The target was a bacterial DNA-binding protein of the MmcQ/YjbR family. Its binding site lay mostly on two helical stretches, where a hydrophobic patch of valine, alanine and methionine was bordered by glutamates and other polar residues.

Target sequence: MDADAFRRTALEMPDATESAHGRHPDFRVRNKVFATLGYPDAAWGMVKLTPEQQEVVVGAHPEVFRPSTGAWGRGGSTLVRLEALDPATAVSVLRMAWENVTATRRAARPASSARPRTGRP

The starting design was a 78-residue minibinder: QPMRFSLAEVLAALARAPSRDRELREEVRRGLREVRAGNRVDLREAARIVRAYRRAERTGRPDELERLVREVLRRRPQ

Co-folded model of the target and the binder:
């Protein structure tokens, strides 16, 4: 797929917004980045996976997915070669990255739990 | 639309990484003997299996891994 298609797919995620980090577009939910475009260059996107999710996709499709370098890659940030990425795969990995950021939604349920200070300043 | 992975491929990849834990190696081998071609998982499930394996390496207790694999094996093949 091309960068515009990846961008559209990222913005189809619920509550997703586009921002930037330096000269690179990024995609956020709850102001947390789940994906980027244009780093390290125009051929690449990035999705924020867990290390376990990264292990699965890199192992299955090494022609599409590579770990980011350094601490980013060790944390699960995964580069995506846009030319090799098909739309169905893009939806799957962007959804997963989005879900990793929003995973705390279940923790916002009833205040009658044993967590009296949840959601307080 | 979800990415699908063969359970056999996920388990085989884990089996190639040496584990010192004999019980963990045997649990993976058992899963590989029982898996069928139609036993497929999505990315979330595959990652959960990998996480359960890594946790078992640290704790020596493969119970979660065994449960997750057994749940997939019980499914009707796609």

All structures described here were computed, and every effect on binding was judged from those predicted complexes rather than measured.

At the outset, the binder's helix 3 supplied most of the interface. Its Leu43 lay against target Gln53, Val56, Val57 and Met96, while its Arg44 and Arg54 formed salt bridges with target Glu99 and Glu55, respectively. The binder's N-terminal loop added contacts through Gln1, Met3 and Phe5. Each trial introduced mutations into the best design so far, called the template, and was compared with it.

Trial 1 made F5V+R44H+R54Y, and predicted affinity fell far below that of the starting template. Binder Phe5 had covered target Val56 and Ala60, and the two arginines had paired with glutamates. The variant could not be placed reliably on the target. Shrinking a hydrophobic side chain while removing positive charges plausibly weakened both kinds of interaction, but no single mutation could be blamed.

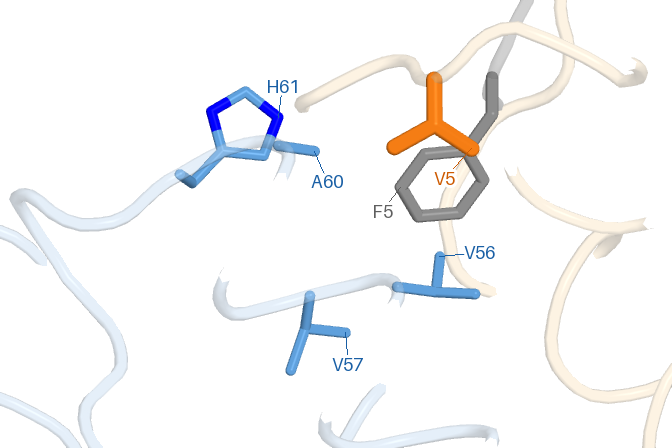
F5V is shown beside target Val56, Val57, Ala60 and His61, with the old side chain gray, the new one orange and target residues blue. Dashes in these pictures mark polar contacts in a single prediction; the text counts only contacts that most of the models share.

In trial 2, the R4M variant was predicted to engage the target more strongly than the template did. Position 4, in the binder's N-terminal loop, had no persistent target contact as either arginine or methionine, so the contacts did not explain the gain. R4M was carried forward.

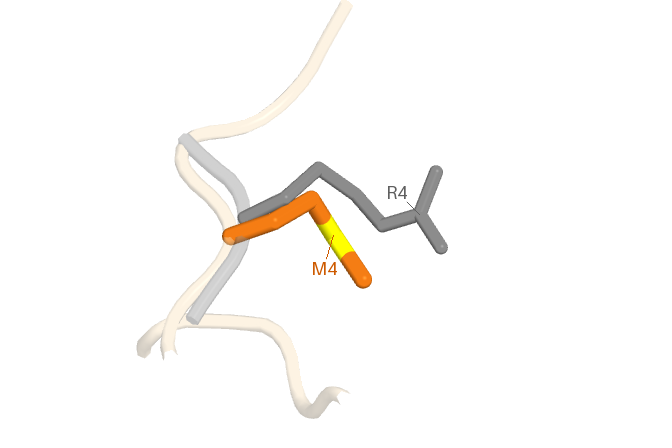
R4M is shown with no target residue close enough to draw.

Trial 3 introduced A13R, and modelled affinity worsened greatly. Ala13, on binder helix 1, had made no steady contact, whereas the arginine lay against target Glu55, Val56 and Gly59. The binder also shifted, and its Arg44 lost contact with target Met96. In this template, the long side chain seemed to gain its contacts at the expense of the existing fit.

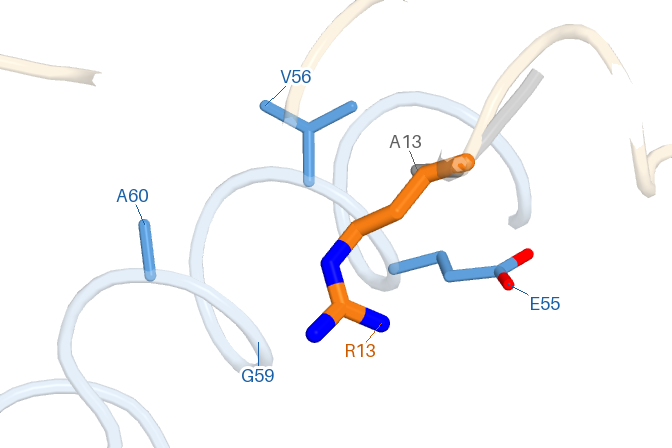
A13R is shown near target Glu55, Val56, Gly59 and Ala60, with the old binder laid onto the new pose.

When the binder underwent A47S in trial 4, the complex was expected to form much less readily. This helix 3 position rested against target Glu52 and Gln53 both before and after, so no lost contact accounted for the drop. Possibly the hydroxyl was costly to bury in a snug space, or serine supported the helix less well than alanine.

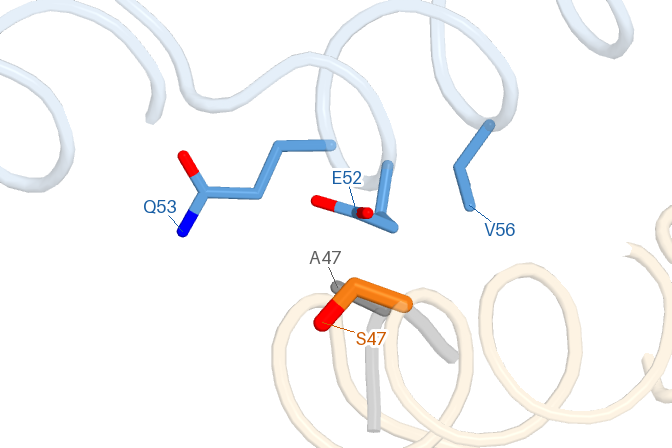
A47S is shown beside target Glu52, Gln53 and Val56.

In trial 5, A17K appeared to boost predicted binding. Ala17, in a binder loop, had no lasting contact with the target, but lysine reached target Glu55 and formed a salt bridge. Binder Val50 also gained packing against that glutamate, and binder Arg54 gained packing and a salt bridge with target Glu52. An extra positive charge probably suited this acidic edge of the site. A17K joined R4M in the template.

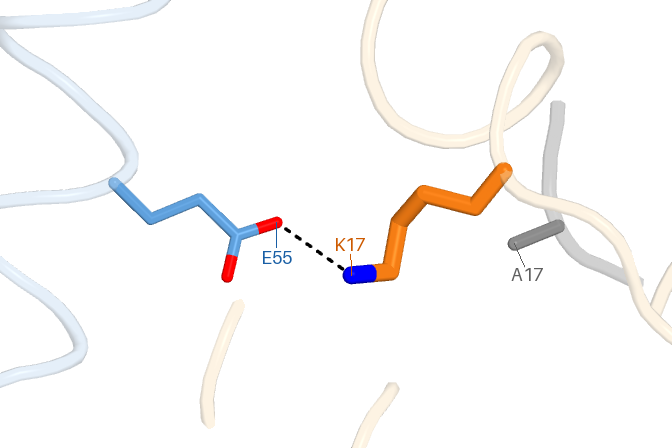
A17K is shown with target Glu55.

Trial 6 made N39H, which sharply lowered computed affinity relative to the template. Neither asparagine nor histidine at this binder loop position contacted the target consistently, leaving the loss unexplained by the interface. Asparagine readily adopts unusual backbone angles in turns, so an effect on the binder's own shape was one possibility.

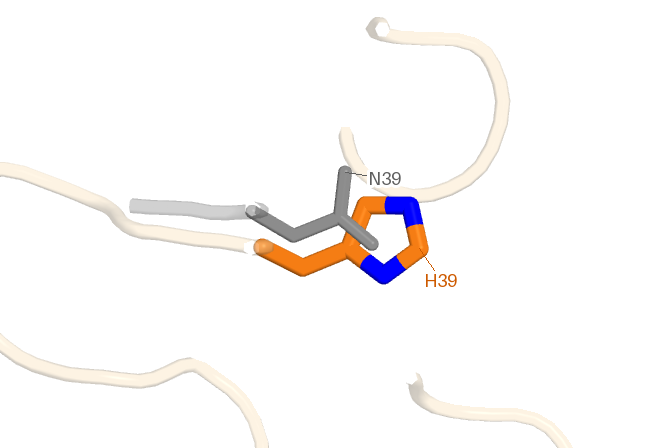
N39H is shown with no target residue within drawing distance.

The M3I variant of trial 7 engaged the target less strongly than the template in the prediction. Binder Met3 had touched target Val57, Thr89 and Ser92. Isoleucine kept the latter two and the backbone hydrogen bond to target Ser92, but lost Val57, and binder Gln1 lost its own backbone hydrogen bond to that serine. The shorter, branched side chain probably lacked the reach to seat the loop as methionine did.

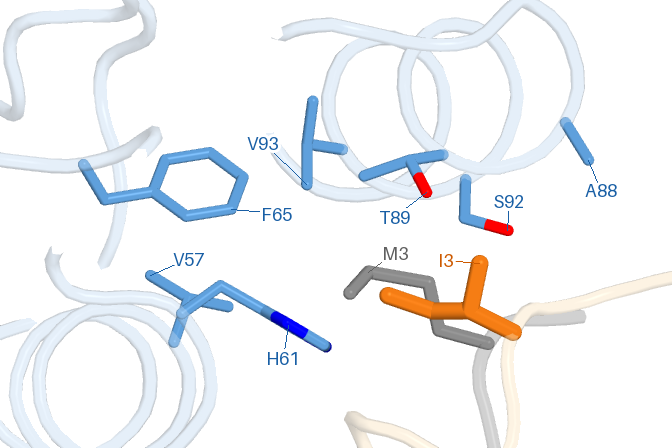
M3I is shown among target residues including Val57, Phe65, Thr89 and Ser92.

Trial 8 combined L43F+R51H+R54Q, and predicted affinity worsened markedly. On binder helix 3, Leu43 had occupied the hydrophobic patch, Arg51 had leaned on target Glu52, and Arg54 had paired with target Glu52 and Glu55. No dependable binding arrangement emerged for the variant. The aromatic ring may have crowded the patch, and the loss of charge may have hurt at the acidic edge, but these effects could not be separated.

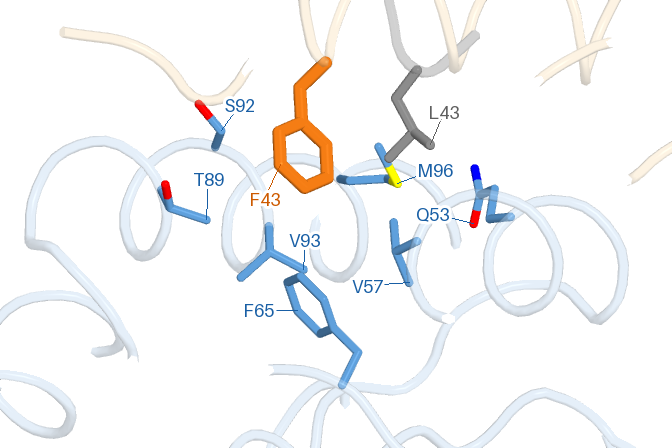
L43F is shown among target residues including Gln53, Val57, Phe65 and Met96.

With R44M+V50K+R51H in trial 9, the complex was predicted to form far less readily. Binder Arg44 had contacted target Met96 and Glu99, while binder Val50 and Arg51 had both rested on target Glu52. The variant's position was too uncertain to assign new contacts. Methionine could not have kept the salt bridge to target Glu99, and a lysine placed near the acidic edge did not rescue the combination.

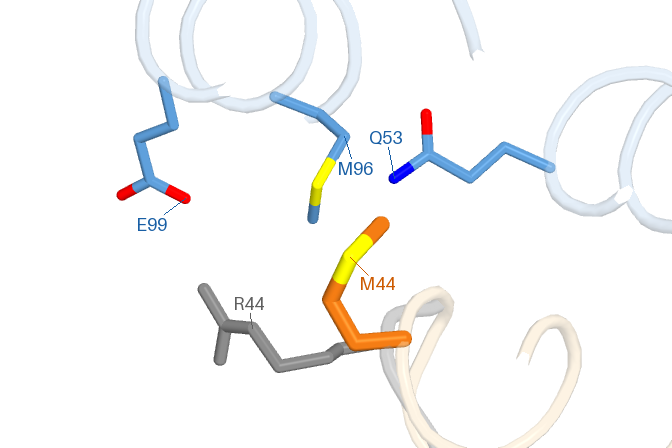
R44M is shown near target Gln53, Met96 and Glu99, with the variant laid onto the template's pose.

In trial 10, L43P appeared to compromise modelled binding severely. Binder Leu43 had nestled among target Gln53, Val56, Val57 and Met96, and with proline there the binder found no well-defined placement. Proline offers less hydrophobic reach and lacks the backbone amide hydrogen, so it could have disturbed both the central packing and the local shape of helix 3.

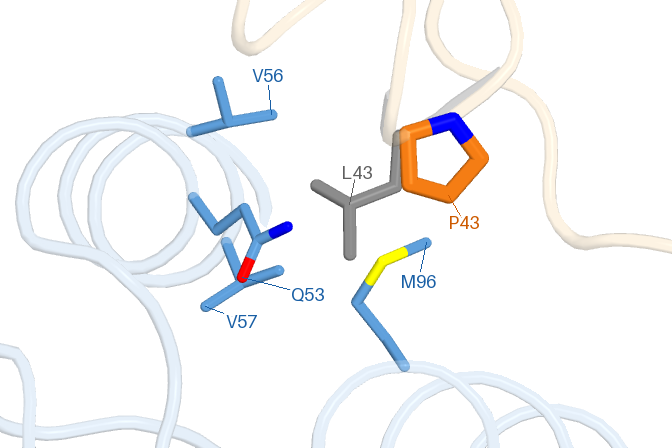
L43P is shown near target Gln53, Val56, Val57 and Met96, with the variant laid onto the template's pose.

Trial 11 made R44K, which neither raised nor lowered predicted affinity appreciably. Like arginine, lysine lay along target Met96 and formed a salt bridge with target Glu99, suggesting that a long aliphatic stem with a positive tip was sufficient. Elsewhere, binder Met3 gained contact with target Phe65, and binder Val50 lost contact with target Glu55. The template kept Arg44.

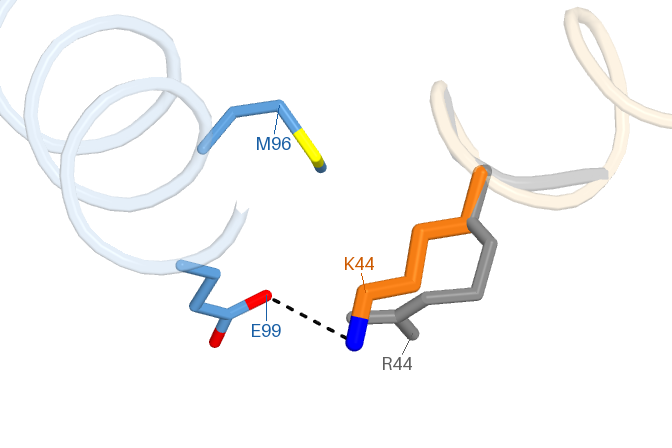
R44K is shown beside target Met96 and Glu99.

In trial 12, the R54F variant was computed to engage the target less strongly than the template did. Binder Arg54 had packed against target Pro51 and formed salt bridges with target Glu52 and Glu55, whereas phenylalanine held no steady contact. A side chain with neither a charge nor a hydrogen-bonding group probably had little to offer these carboxylates.

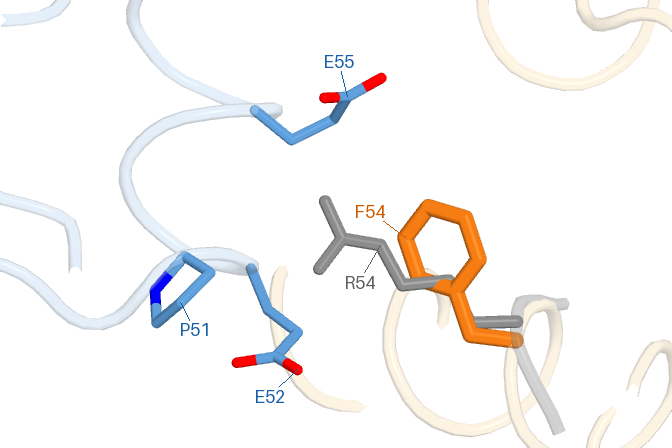
R54F is shown beside target Pro51, Glu52 and Glu55.

Trial 13 introduced A46E, and expected affinity worsened greatly. The methyl group of Ala46, on binder helix 3, had sat directly against target Val56. The glutamate variant had no reliable docked position. A larger, charged side chain was likely hard to accommodate against that valine, especially in a site already bordered by negative charge.

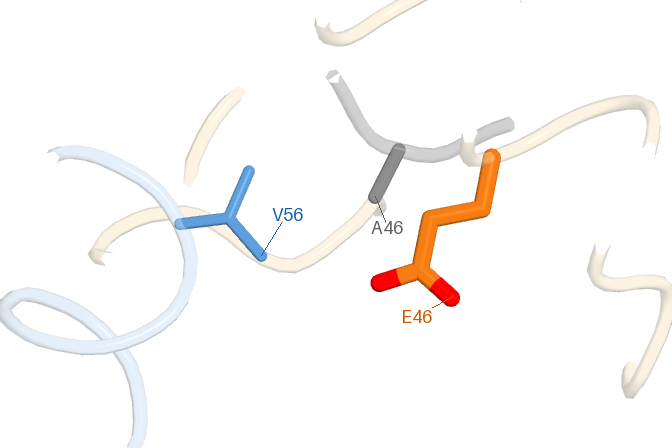
A46E is shown near target Val56, with the variant laid onto the template's pose.

When the binder underwent A13R+V35A+Y53W in trial 14, the complex was predicted to form more readily. Binder Arg13 packed against target Gly59 and Ala60, where alanine had made no steady contact, and binder Lys17 added packing to its salt bridge with target Glu55. Binder positions 35, in a loop, and 53, on helix 3, had no persistent target contact before or after.

A13R alone had fared badly in trial 3, so its effect apparently depended on context. The accompanying mutations or the Lys17 acquired in between may have helped accommodate it, but no variant isolated the source of the gain. All three mutations entered the template.

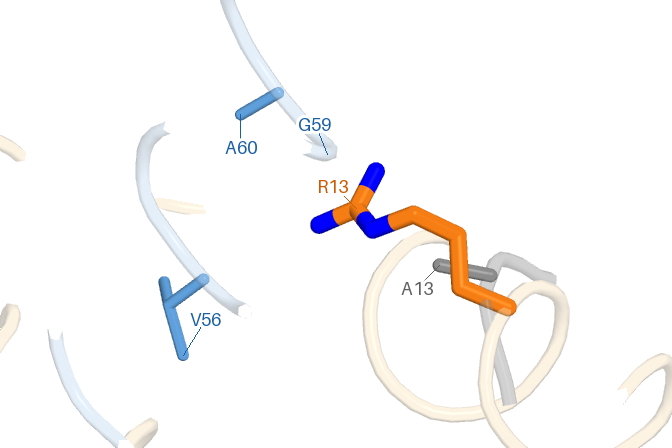
A13R is shown beside target Val56, Gly59 and Ala60.

In trial 15, Q1R appeared to be neutral for predicted binding. Binder Gln1 had made a backbone hydrogen bond to target Ser92, while arginine only grazed target Ala88 and Ser92. The exchange suggested that the binder's first residue contributed little, as is common at a flexible chain end. The mutation was not kept.

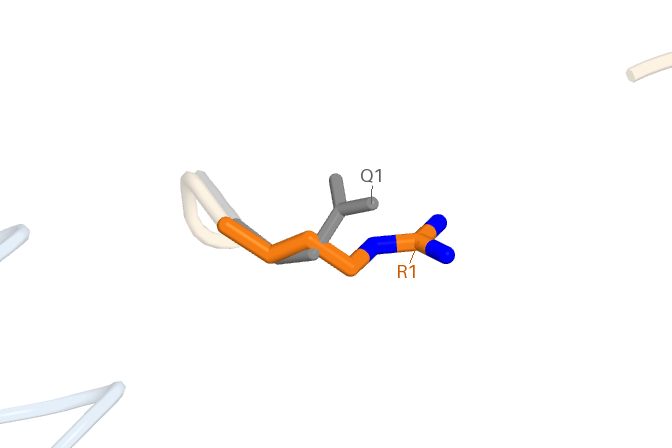
Q1R is shown with no target residue near enough to include.

Trial 16 made R13T+L43V+A47K, which lowered modelled affinity far below the template's. Binder Arg13 had met target Gly59 and Ala60, binder Leu43 had filled the hydrophobic patch, and binder Ala47 had fitted against target Glu52 and Gln53. The variant yielded no trustworthy binding geometry. Valine may have been too short and lysine too bulky for those spaces, though the share of each mutation, including R13T, remained unknown.

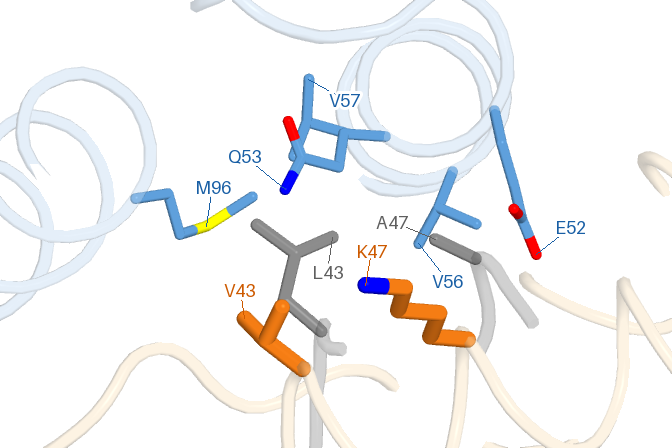
L43V+A47K is shown among target Glu52, Gln53, Val56, Val57 and Met96.

The R54Y variant of trial 17 was predicted to engage the target about as strongly as the template did. In place of arginine's salt bridges, tyrosine packed against target Glu55 and hydrogen-bonded to it, while binder Lys17 lost its packing there. The contrast with phenylalanine suggested that the hydroxyl mattered, although the two were tested on different templates. Binder Arg54 was retained.

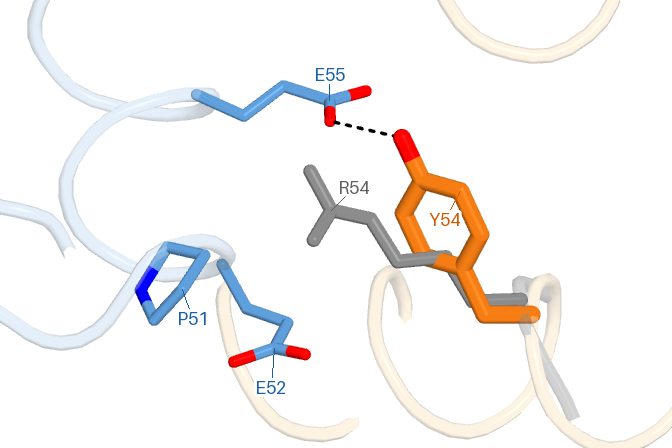
R54Y is shown beside target Pro51, Glu52 and Glu55.

Trial 18 introduced R54H, and computed affinity was roughly maintained. Histidine also replaced the salt bridges with a hydrogen bond to target Glu55, and binder Lys17 again lost its packing on that residue. A polar link to this glutamate therefore seemed adequate in this template, even without a full positive charge. The template stayed unchanged.

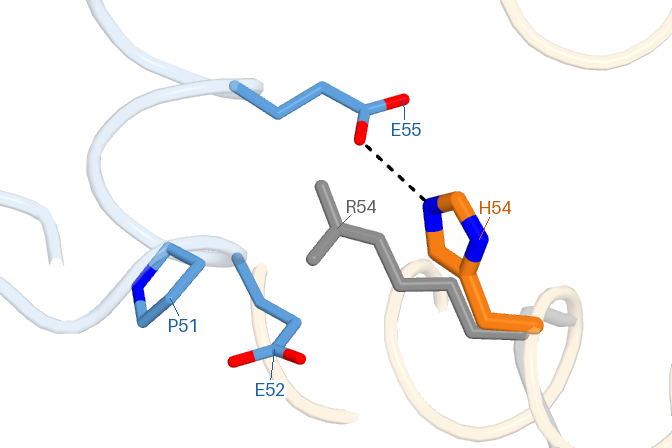
R54H is shown beside target Pro51, Glu52 and Glu55.

The best design overall came from trial 14 and carried R4M+A13R+A17K+V35A+Y53W. Its predicted binding was far better than that of the starting design, and its interface was modelled with confidence.

Final sequence: QPMMFSLAEVLARLARKPSRDRELREEVRRGLREARAGNRVDLREAARIVRAWRRAERTGRPDELERLVREVLRRRPQ

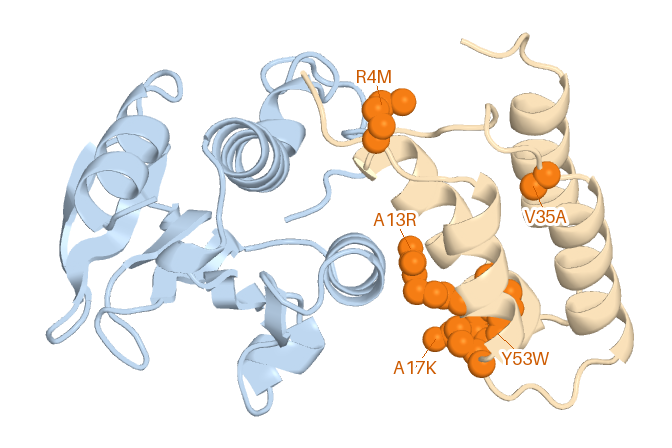
The whole final complex is shown with the target pale blue, the binder pale orange and the side chains that differ from the start as orange spheres.

Taken together, the predictions favored a close-fitting hydrophobic center on binder helix 3: leucine at position 43 against target Val56, Val57 and Met96, with small alanines at binder positions 46 and 47. In the binder's N-terminal loop, they preferred methionine to isoleucine at position 3, where it reached target Val57 and Phe65 and made a backbone hydrogen bond to target Ser92. Binder Phe5 covered target Val56 and Ala60, though it was never changed alone.

Around that center, the predictions favored positive or hydrogen-bonding partners for the glutamates: arginine or lysine at binder position 44 for target Glu99, and both lysine at binder position 17 and arginine, tyrosine or histidine at binder position 54 for target Glu55. Binder Arg13 was favored only in combination. The changes they disfavored in the binder included proline at 43, glutamate at 46, serine at 47, phenylalanine at 54, and every combination that replaced several helix 3 contact residues at once. They also preferred the binder's Met4 and Asn39 to the alternatives tried, although neither made steady contact with the target.